# Mutating a minibinder against a bacterial HIT family protein

The binder covers a patch of helices and loops on a bacterial HIT family protein, where aromatic and aliphatic side chains lie among charged ones. It is a 94-residue minibinder that meets this surface with its second and third helices. All structures and binding effects here come from computation, and none has been measured.

Target sequence: MAKHQDQCVICEQIRACREERHVGLIAELDSGFAVLGEHQLFRGYSVLLCKEPATELHELSASMRETYLREMSQLAEAVARVVRPHKLNYECLGNVVHHLHFHVFPRQLSDPDPKSPVWGQIPSGDALAHWKVNRERDGVLACEIAGALREVRAGK

Starting binder sequence: GITEEELEEIEEALEEFYETFEEFRRLAEAGELDREELREYMDRIRWQAVLAIILLKRWEKADPEGREEARRRLREVNRTLDEFLELFVEALRR

A model of the two together, with the target as the first chain:
């Protein structure tokens, strides 16, 4: 089994969330932090960062695992309400960054290749850099998702 | 090398990108875009810019004779995209 890494970008993002300096912060939840993904190629792309430095779902206590999966589904519902995607993709791969985190990718029919996985469609280098998450551009979106997430969690 | 068909694809991608940007700039300067319309232009420009940059990078790599022209067009696309993003943020604040 892959182990938690010494230089973990998820741990750093969690620290940024706790210090209120994460530019994509949506909300603190019980199991994790909901944040906008690092790039906004797929508008509303979000991540649920796990507060525990676990590398697999089964390494969480049963209670925390249930909370984490529930909160991932709540984030996904909030994203769907705001973005109105054709489909969501839920991805927890962790091959490069082992710390447990779930991606929620909104997919639109107007995307270039809506039936293929997102990872083959993400450009490298400077083409991606323009779409790095940005407080001025993406802050309203983060706030809308946070509001929807509060409603979802309240059963509304 | 690069084929005539590949060069035509590049020119079409650039034409679409610049036409969308000019349409956006005119409407944004006139104050005629609401938040939903601004996001729709962002969604269109994003994928047009991604496509244009990918195609220009392929040209740069594949065609030593066209490399400097591909780089020039890449710089132009990047500058236009920077301007688009600045105008978008300004319009979003209105």
């Amino acid at each position: 089994m892959a182990k938690h890494q010494d230089q973990c970008v998820i741990c750093e993002q969690i620290r940024a969330c706790r210090e209120e300096r994460h530019v994509g912060l949506i909300a603190e939840l019980d199991s994790g932090f909901a944040v906008l993904g690092e790039h906004q190629l797929f508008r509303g792309y979000s991540v649920l960062l796990c507060k525990e430095p676990a590398t697999e779902l089964h390494e969480l206590s049963a209670s925390m695992r249930e909370t984490y999966l529930r909160e991932m589904s709540q984030l996904a519902e909030a994203v769907a309400r705001v973005v109105r995607p054709h489909k969501l993709n839920y991805e927890c791969l962790g091959n490069v960054v082992h710390h447990l985190h779930f991606h929620v990718f909104p997919r639109q029919l107007s995307d270039p290749d809506p039936k293929s996985p997102v990872w083959g469609q993400i450009p490298s280098g400077d083409a991606l850099a323009h779409w790095k998450v940005n407080r001025e551009r993406d802050g309203v979106l983060a706030c809308e998702i946070a509001g929807a997430l509060r409603e979802v969690r309240a059963g509304k | 090398g690069i084929t005539e068909e590949e060069l035509e694809e590049i020119e079409e991608a650039l034409e679409e990108f610049y036409e969308t940007f000019e349409e956006f700039r005119r409407l944004a300067e006139a104050g005629e875009l609401d938040r939903e319309e601004l996001r729709e232009y962002m969604d269109r420009i994003r994928w047009q810019a991604v496509l244009a940059i990918i195609l220009l990078k392929r040209w740069e790599k594949a065609d030593p004779e066209g490399r400097e022209e591909a780089r020039r067009r890449l710089r132009e696309v990047n500058r236009t995209l920077d301007e688009f993003l600045e105008l978008f943020v300004e319009a979003l604040r209105r």

Every mutation is in the binder. Each mutant is built on, and compared with, the best design so far, called the working design.

1. If we make Glu36Asp+Leu85Ser, do we lose predicted affinity? No, we gain it. On helix 2, Glu36 has no lasting contact, while the shorter Asp36 forms a salt bridge with the target's Arg84. On helix 3, Leu85 only grazes the target, and serine gives up that contact. The new charge pair may explain the gain, but the mutations are not tested separately. Both enter the working design.

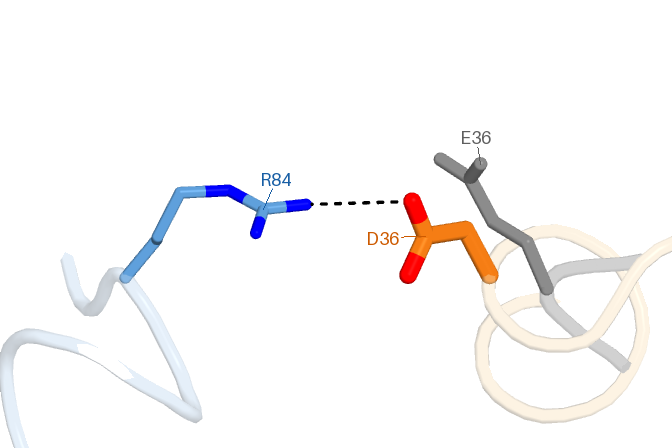
Glu36Asp beside Arg84, with the old side chain in gray, the new one in orange and target residues in blue. The close-ups each come from a single predicted structure, whose polar contacts are dashed; the discussion ignores those that don't recur across predictions.

2. If Met42Gln went into the binder, would the modelled complex be more or less stable? About equally stable. Met42, on helix 2, packs against the target's Trp131 and Arg137, whereas the polar glutamine just brushes them and Arg43. Methionine's packing therefore seems to add little. The working design is unchanged.

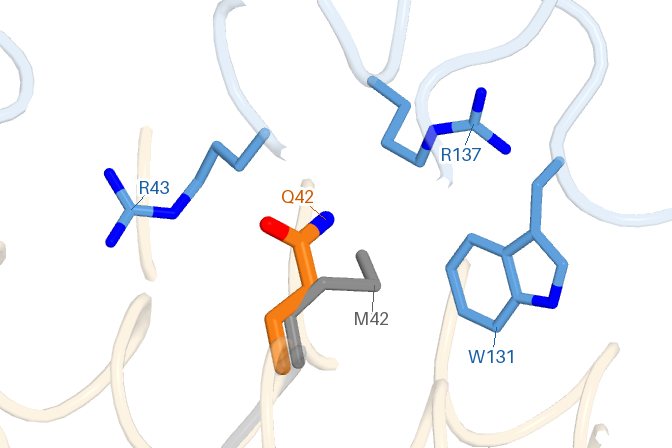
Met42Gln with the target's Arg43, Trp131 and Arg137.

3. Is predicted binding impaired by Ala49Ser? Not at all; it's enhanced. Ala49, on helix 2, has no steady partner, but serine's hydroxyl hydrogen-bonds to the target's Trp131, and the binder's Ile45 now packs on that ring too. Adding a polar partner with so little bulk probably outweighs the contacts lost with the target's Val140 and His130. Ser49 joins the working design.

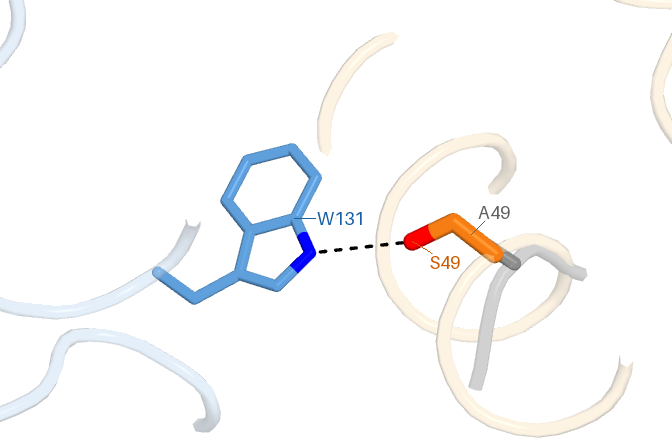
Ala49Ser with the target's Trp131.

4. Does Arg35His+Trp47Arg impair modelled binding to the target? Yes, severely, and no reliable placement of the binder emerges. In the working design, these helix 2 residues do different jobs: Arg35 pairs with the target's Glu144, and Trp47 rests on its Leu41, Phe42 and Pro112. Histidine is shorter than arginine and mostly uncharged, while arginine is a poor match for a nonpolar patch, so either mutation could be responsible.

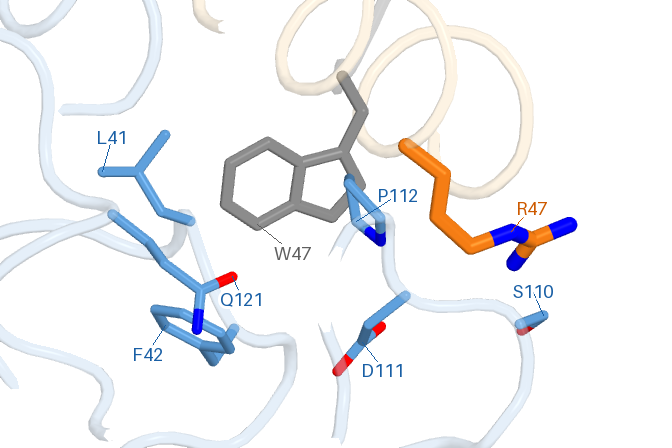
Trp47Arg with the target's Leu41, Phe42 and Pro112.

5. Would the Ser49Asn+Leu92Tyr mutant be expected to bind less well than the working design? Yes, much less well. Asn49 keeps the hydrogen bond to the target's Trp131 and adds packing. On helix 3, Tyr92 retains leucine's contact with the target's Val140 and hydrogen-bonds to its Glu144. The binder's Phe88 does leave the target's Arg137, but the contacts do not readily explain so large a drop.

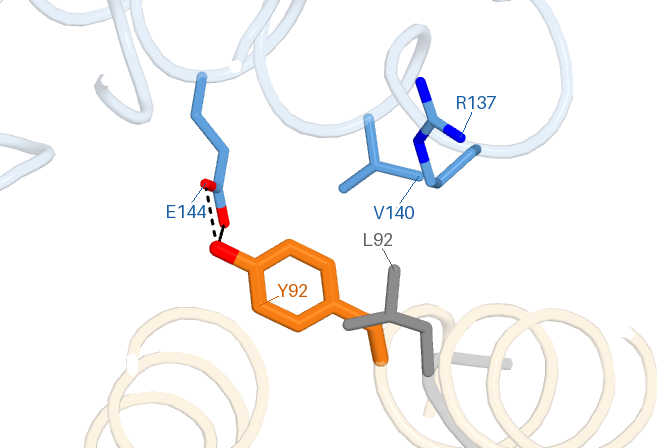
Leu92Tyr with the target's Arg137, Val140 and Glu144.

6. Does Val50Tyr make the computed association less stable? Yes, far less stable. Val50, on helix 2, sits against the target's Pro123, and tyrosine extends to Ala127 as well. Although some contacts appear elsewhere, the binder's Ile53 loses the target's Asp126, and its Leu81 loses Trp131. The ring may be too large for this spot, disturbing how both helices sit. Valine stays.

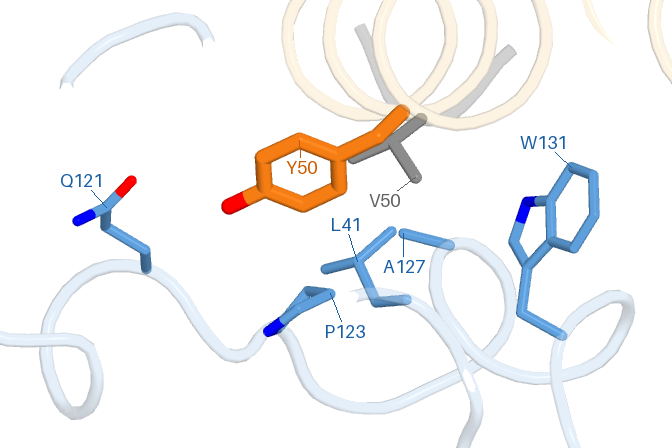
Val50Tyr with the target's Leu41, Pro123 and Ala127.

7. If we make Arg46Asn+Ile53Phe, does predicted affinity suffer? Yes, it falls steeply. Arg46, on helix 2, hydrogen-bonds to the target's backbone at Gln40 and Leu41 and packs on Leu41 and Trp131; asparagine keeps only the Gln40 and Trp131 contacts. Further along the helix, Phe53 keeps isoleucine's contact with the target's Ala127 but not Asp126, which also loses its salt bridge to the binder's Lys57. The blame cannot be assigned to one mutation.

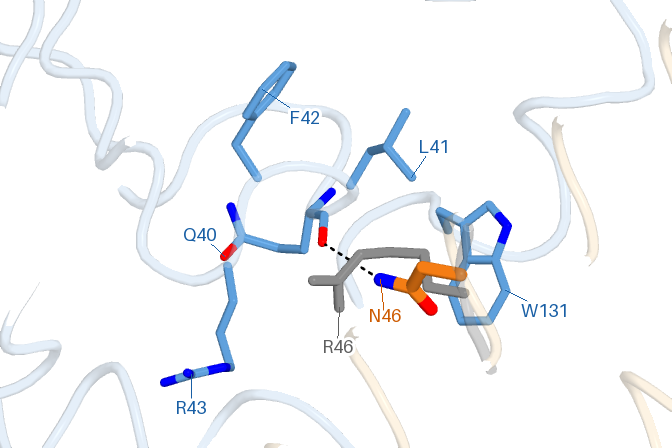
Arg46Asn with the target's Gln40, Leu41 and Trp131.

8. If Leu81Gly+Phe84Trp went into the binder, would the modelled complex be more or less stable? Much less stable. Both sit on helix 3. Glycine abandons leucine's packing on the target's His130 and Trp131, while Trp84 packs on Trp131, which phenylalanine only skims. Helix 2 also loses contacts with the target's Trp131 and Asp126. The larger ring apparently cannot replace what is removed, and glycine may loosen the helix.

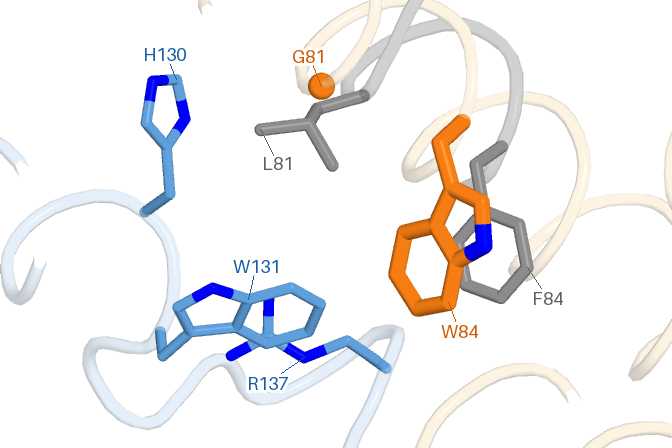
Leu81Gly+Phe84Trp with the target's His130, Trp131 and Arg137.

9. Is predicted binding impaired by Trp47Met+Ile53Gly? Yes, badly impaired. Met47 leaves the target's Leu41, Phe42 and Pro112 for Asp111, and Gly53 gives up packing on its Asp126 and Ala127. The binder shifts position, and its Arg35 parts from the target's Glu144. Shrinking two nonpolar side chains at once probably leaves helix 2 poorly anchored.

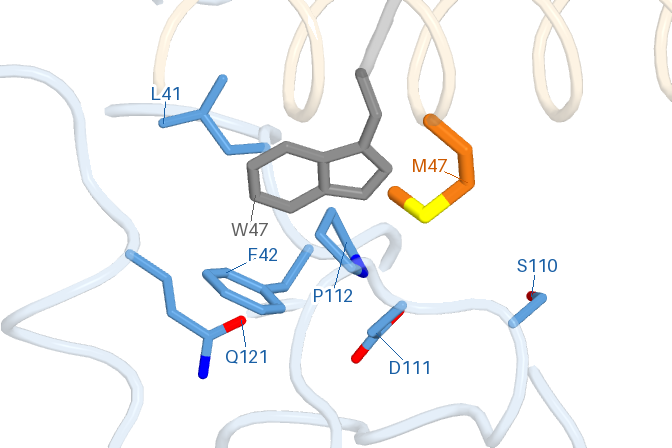
Trp47Met with the target's Leu41, Phe42, Asp111 and Pro112.

10. Does Arg46Leu+Leu92Phe impair modelled binding? Yes, greatly, and the binder's position becomes uncertain. Leucine cannot make Arg46's hydrogen bonds to the target's backbone, and phenylalanine adds bulk where Leu92 meets the target's Val140. Without a trustworthy structure, we cannot tell whether either effect causes the loss.

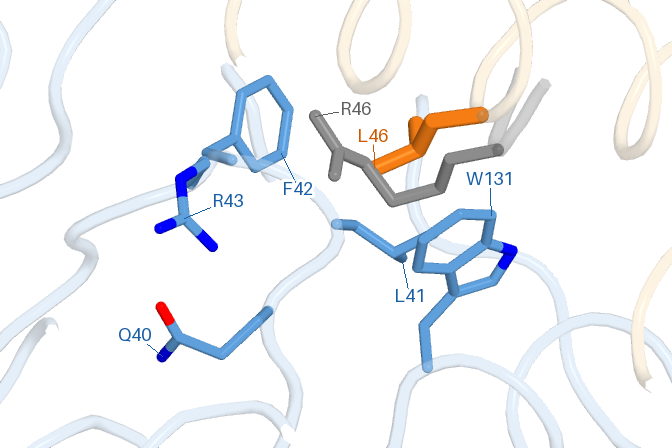
Arg46Leu with the target's Gln40, Leu41 and Trp131.

11. Would the Met42Arg+Ile53Thr mutant be expected to bind less well than the working design? Yes, far less well, with no dependable model of the complex. Arginine puts a positive charge where Met42 touches the target's Arg137, and threonine offers less nonpolar surface than Ile53 does to the target's Ala127. Repulsion and poorer packing are both possible causes.

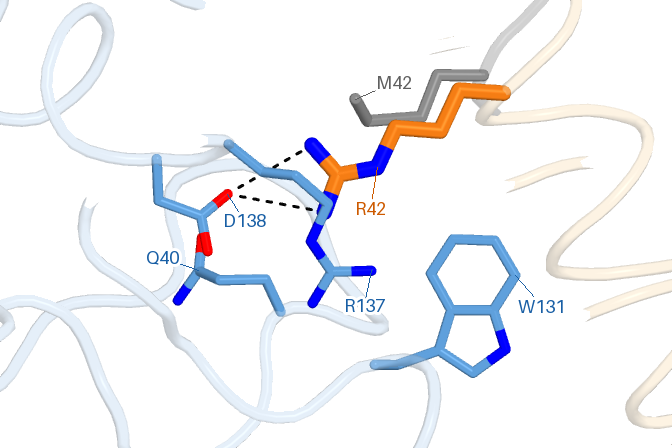
Met42Arg with the target's Trp131, Arg137 and Asp138.

12. Does Met42Gln+Arg46Ala make the computed association less stable? No, it becomes more stable. Gln42 again trades methionine's packing for light contacts. Ala46 forfeits arginine's backbone hydrogen bonds but still packs on the target's Trp131, and the binder's Val50 gains the target's Leu41. Since Met42Gln alone is neutral in an earlier design, alanine is the likelier contributor, perhaps by letting the helix settle more comfortably. The hydrogen bonds appear dispensable, and both mutations enter the working design.

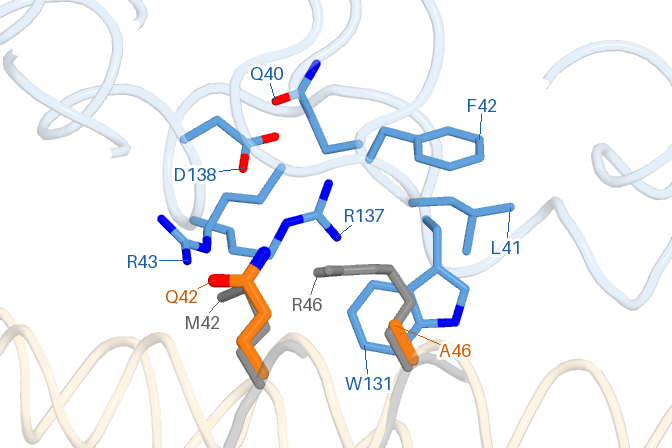
Met42Gln+Arg46Ala with the target's Gln40, Leu41, Trp131 and Arg137.

13. If we make Val50Phe, do we lose predicted affinity? Yes, a great deal. Phenylalanine keeps valine's contacts with the target's Leu41 and Pro123 and, like tyrosine, reaches Ala127. Both rings fare poorly, which points to their size or shape rather than tyrosine's hydroxyl. Touching more of the target need not mean fitting it better.

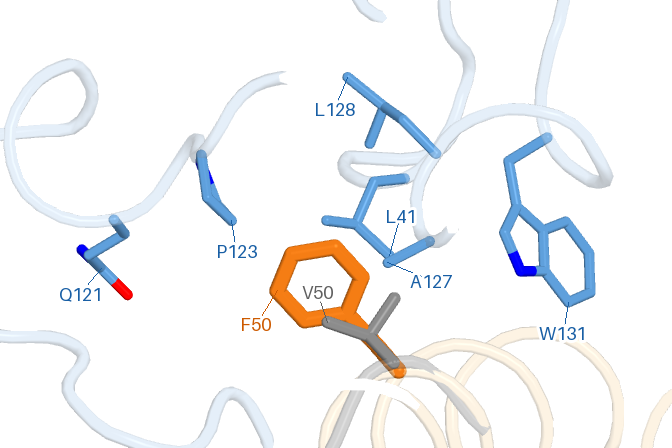
Val50Phe with the target's Leu41, Pro123 and Ala127.

14. If Leu81Ile went into the binder, would the modelled complex be more or less stable? About equally stable. Leu81 now packs only on the target's His130, and isoleucine touches both His130 and Trp131. Either of these similarly sized nonpolar side chains seems to serve, so the working design keeps leucine.

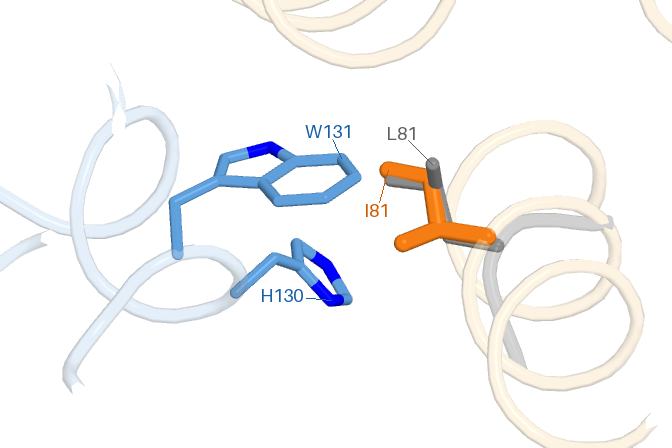
Leu81Ile with the target's His130 and Trp131.

15. Is predicted binding impaired by Arg39Tyr+Ser49Trp? Yes, heavily. On helix 2, Tyr39 removes a positive charge close to the target's Arg43 but sacrifices a salt bridge to its Glu144. Trp49 replaces serine's hydrogen bond with packing on the target's Ala127 and Trp131, while the binder's Ile45, Ile53 and Phe84 lose contacts with those residues. Crowding, the missing salt bridge or both could account for the drop.

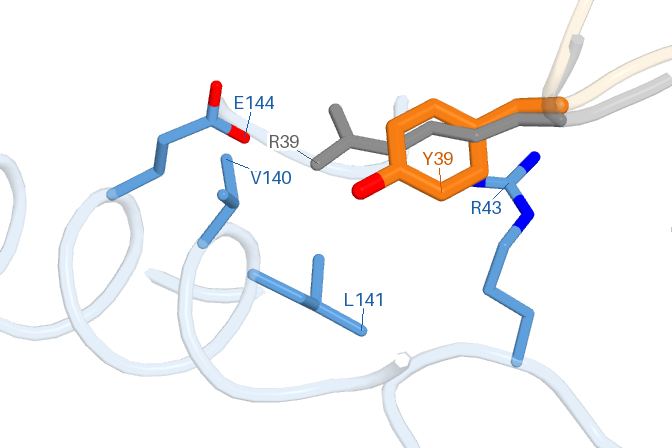
Arg39Tyr with the target's Arg43, Val140 and Glu144.

16. Does Val50Phe+Leu81Asp impair modelled binding? Yes, sharply, and the binder cannot be placed with confidence. Phe50, facing the target's Leu41 and Pro123, is already very unfavorable alone. Aspartate puts a charge where leucine packs on the target's His130, which may add to the damage, though this mutant cannot show that.

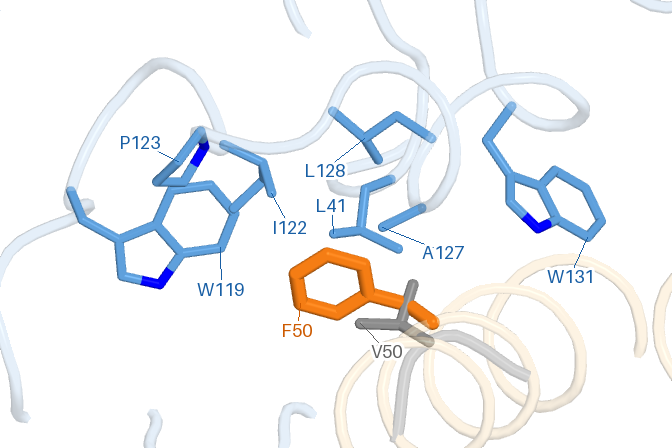
Val50Phe with the target's Leu41, Pro123 and Ala127.

17. Would the Asp43Ala+Ala46Gly mutant be expected to bind less well than the working design? Yes, much less well. On helix 2, Ala43 loses aspartate's salt bridge to the target's Arg43. Gly46 lacks the methyl group that packs on the target's Trp131, and it may also make the helix more flexible. Either loss could matter, and the mutant is set aside.

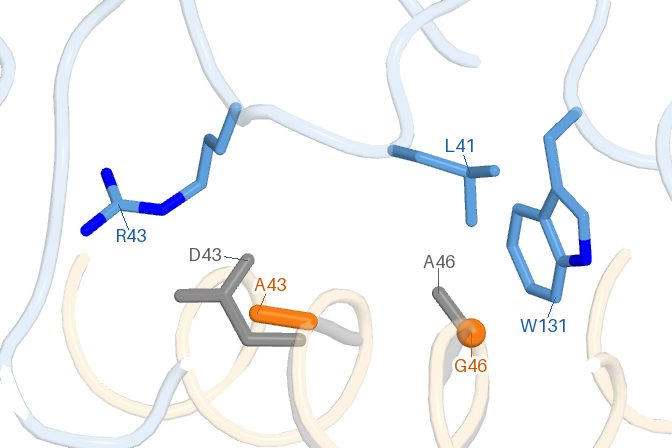
Asp43Ala+Ala46Gly with the target's Leu41, Arg43 and Trp131.

The best design overall is mutant 12, which carries Glu36Asp+Met42Gln+Arg46Ala+Ala49Ser+Leu85Ser. It is predicted to bind far better than the starting binder, with a confidently modelled interface.

Final binder sequence: GITEEELEEIEEALEEFYETFEEFRRLAEAGELDRDELREYQDRIAWQSVLAIILLKRWEKADPEGREEARRRLREVNRTLDEFSELFVEALRR

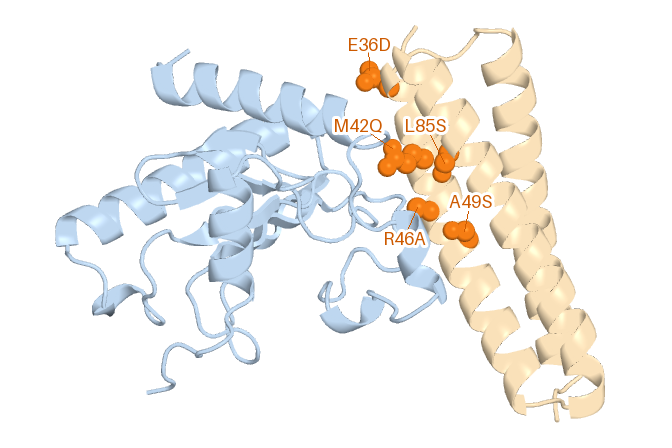
The final complex, with the target in pale blue, the binder in pale orange and side chains that differ from the start as orange spheres.

What does this target want from a binder? The predictions favor a close fit around its Trp131, with small side chains at binder positions 46 (alanine) and 49 (serine, for its hydrogen bond), supported by Ile45 and Phe84. They favor keeping the nonpolar contacts nearby: Trp47 on the target's Leu41, Phe42 and Pro112, a compact Val50 on its Leu41 and Pro123, Ile53 on its Ala127, and leucine or isoleucine at 81 on its His130.

Around this core, the preferred design matches charges. The binder's Asp36 and Asp43 pair with the target's Arg84 and Arg43, its Arg35 and Arg39 with Glu144, and its Lys57 with Asp126.

The clearest thing to avoid is an aromatic ring at binder position 50. The predictions also disfavor larger residues at 49 or 92, replacements for Trp47 or Ile53, and glycine at 46 or 81, though each of these is seen only alongside a second mutation.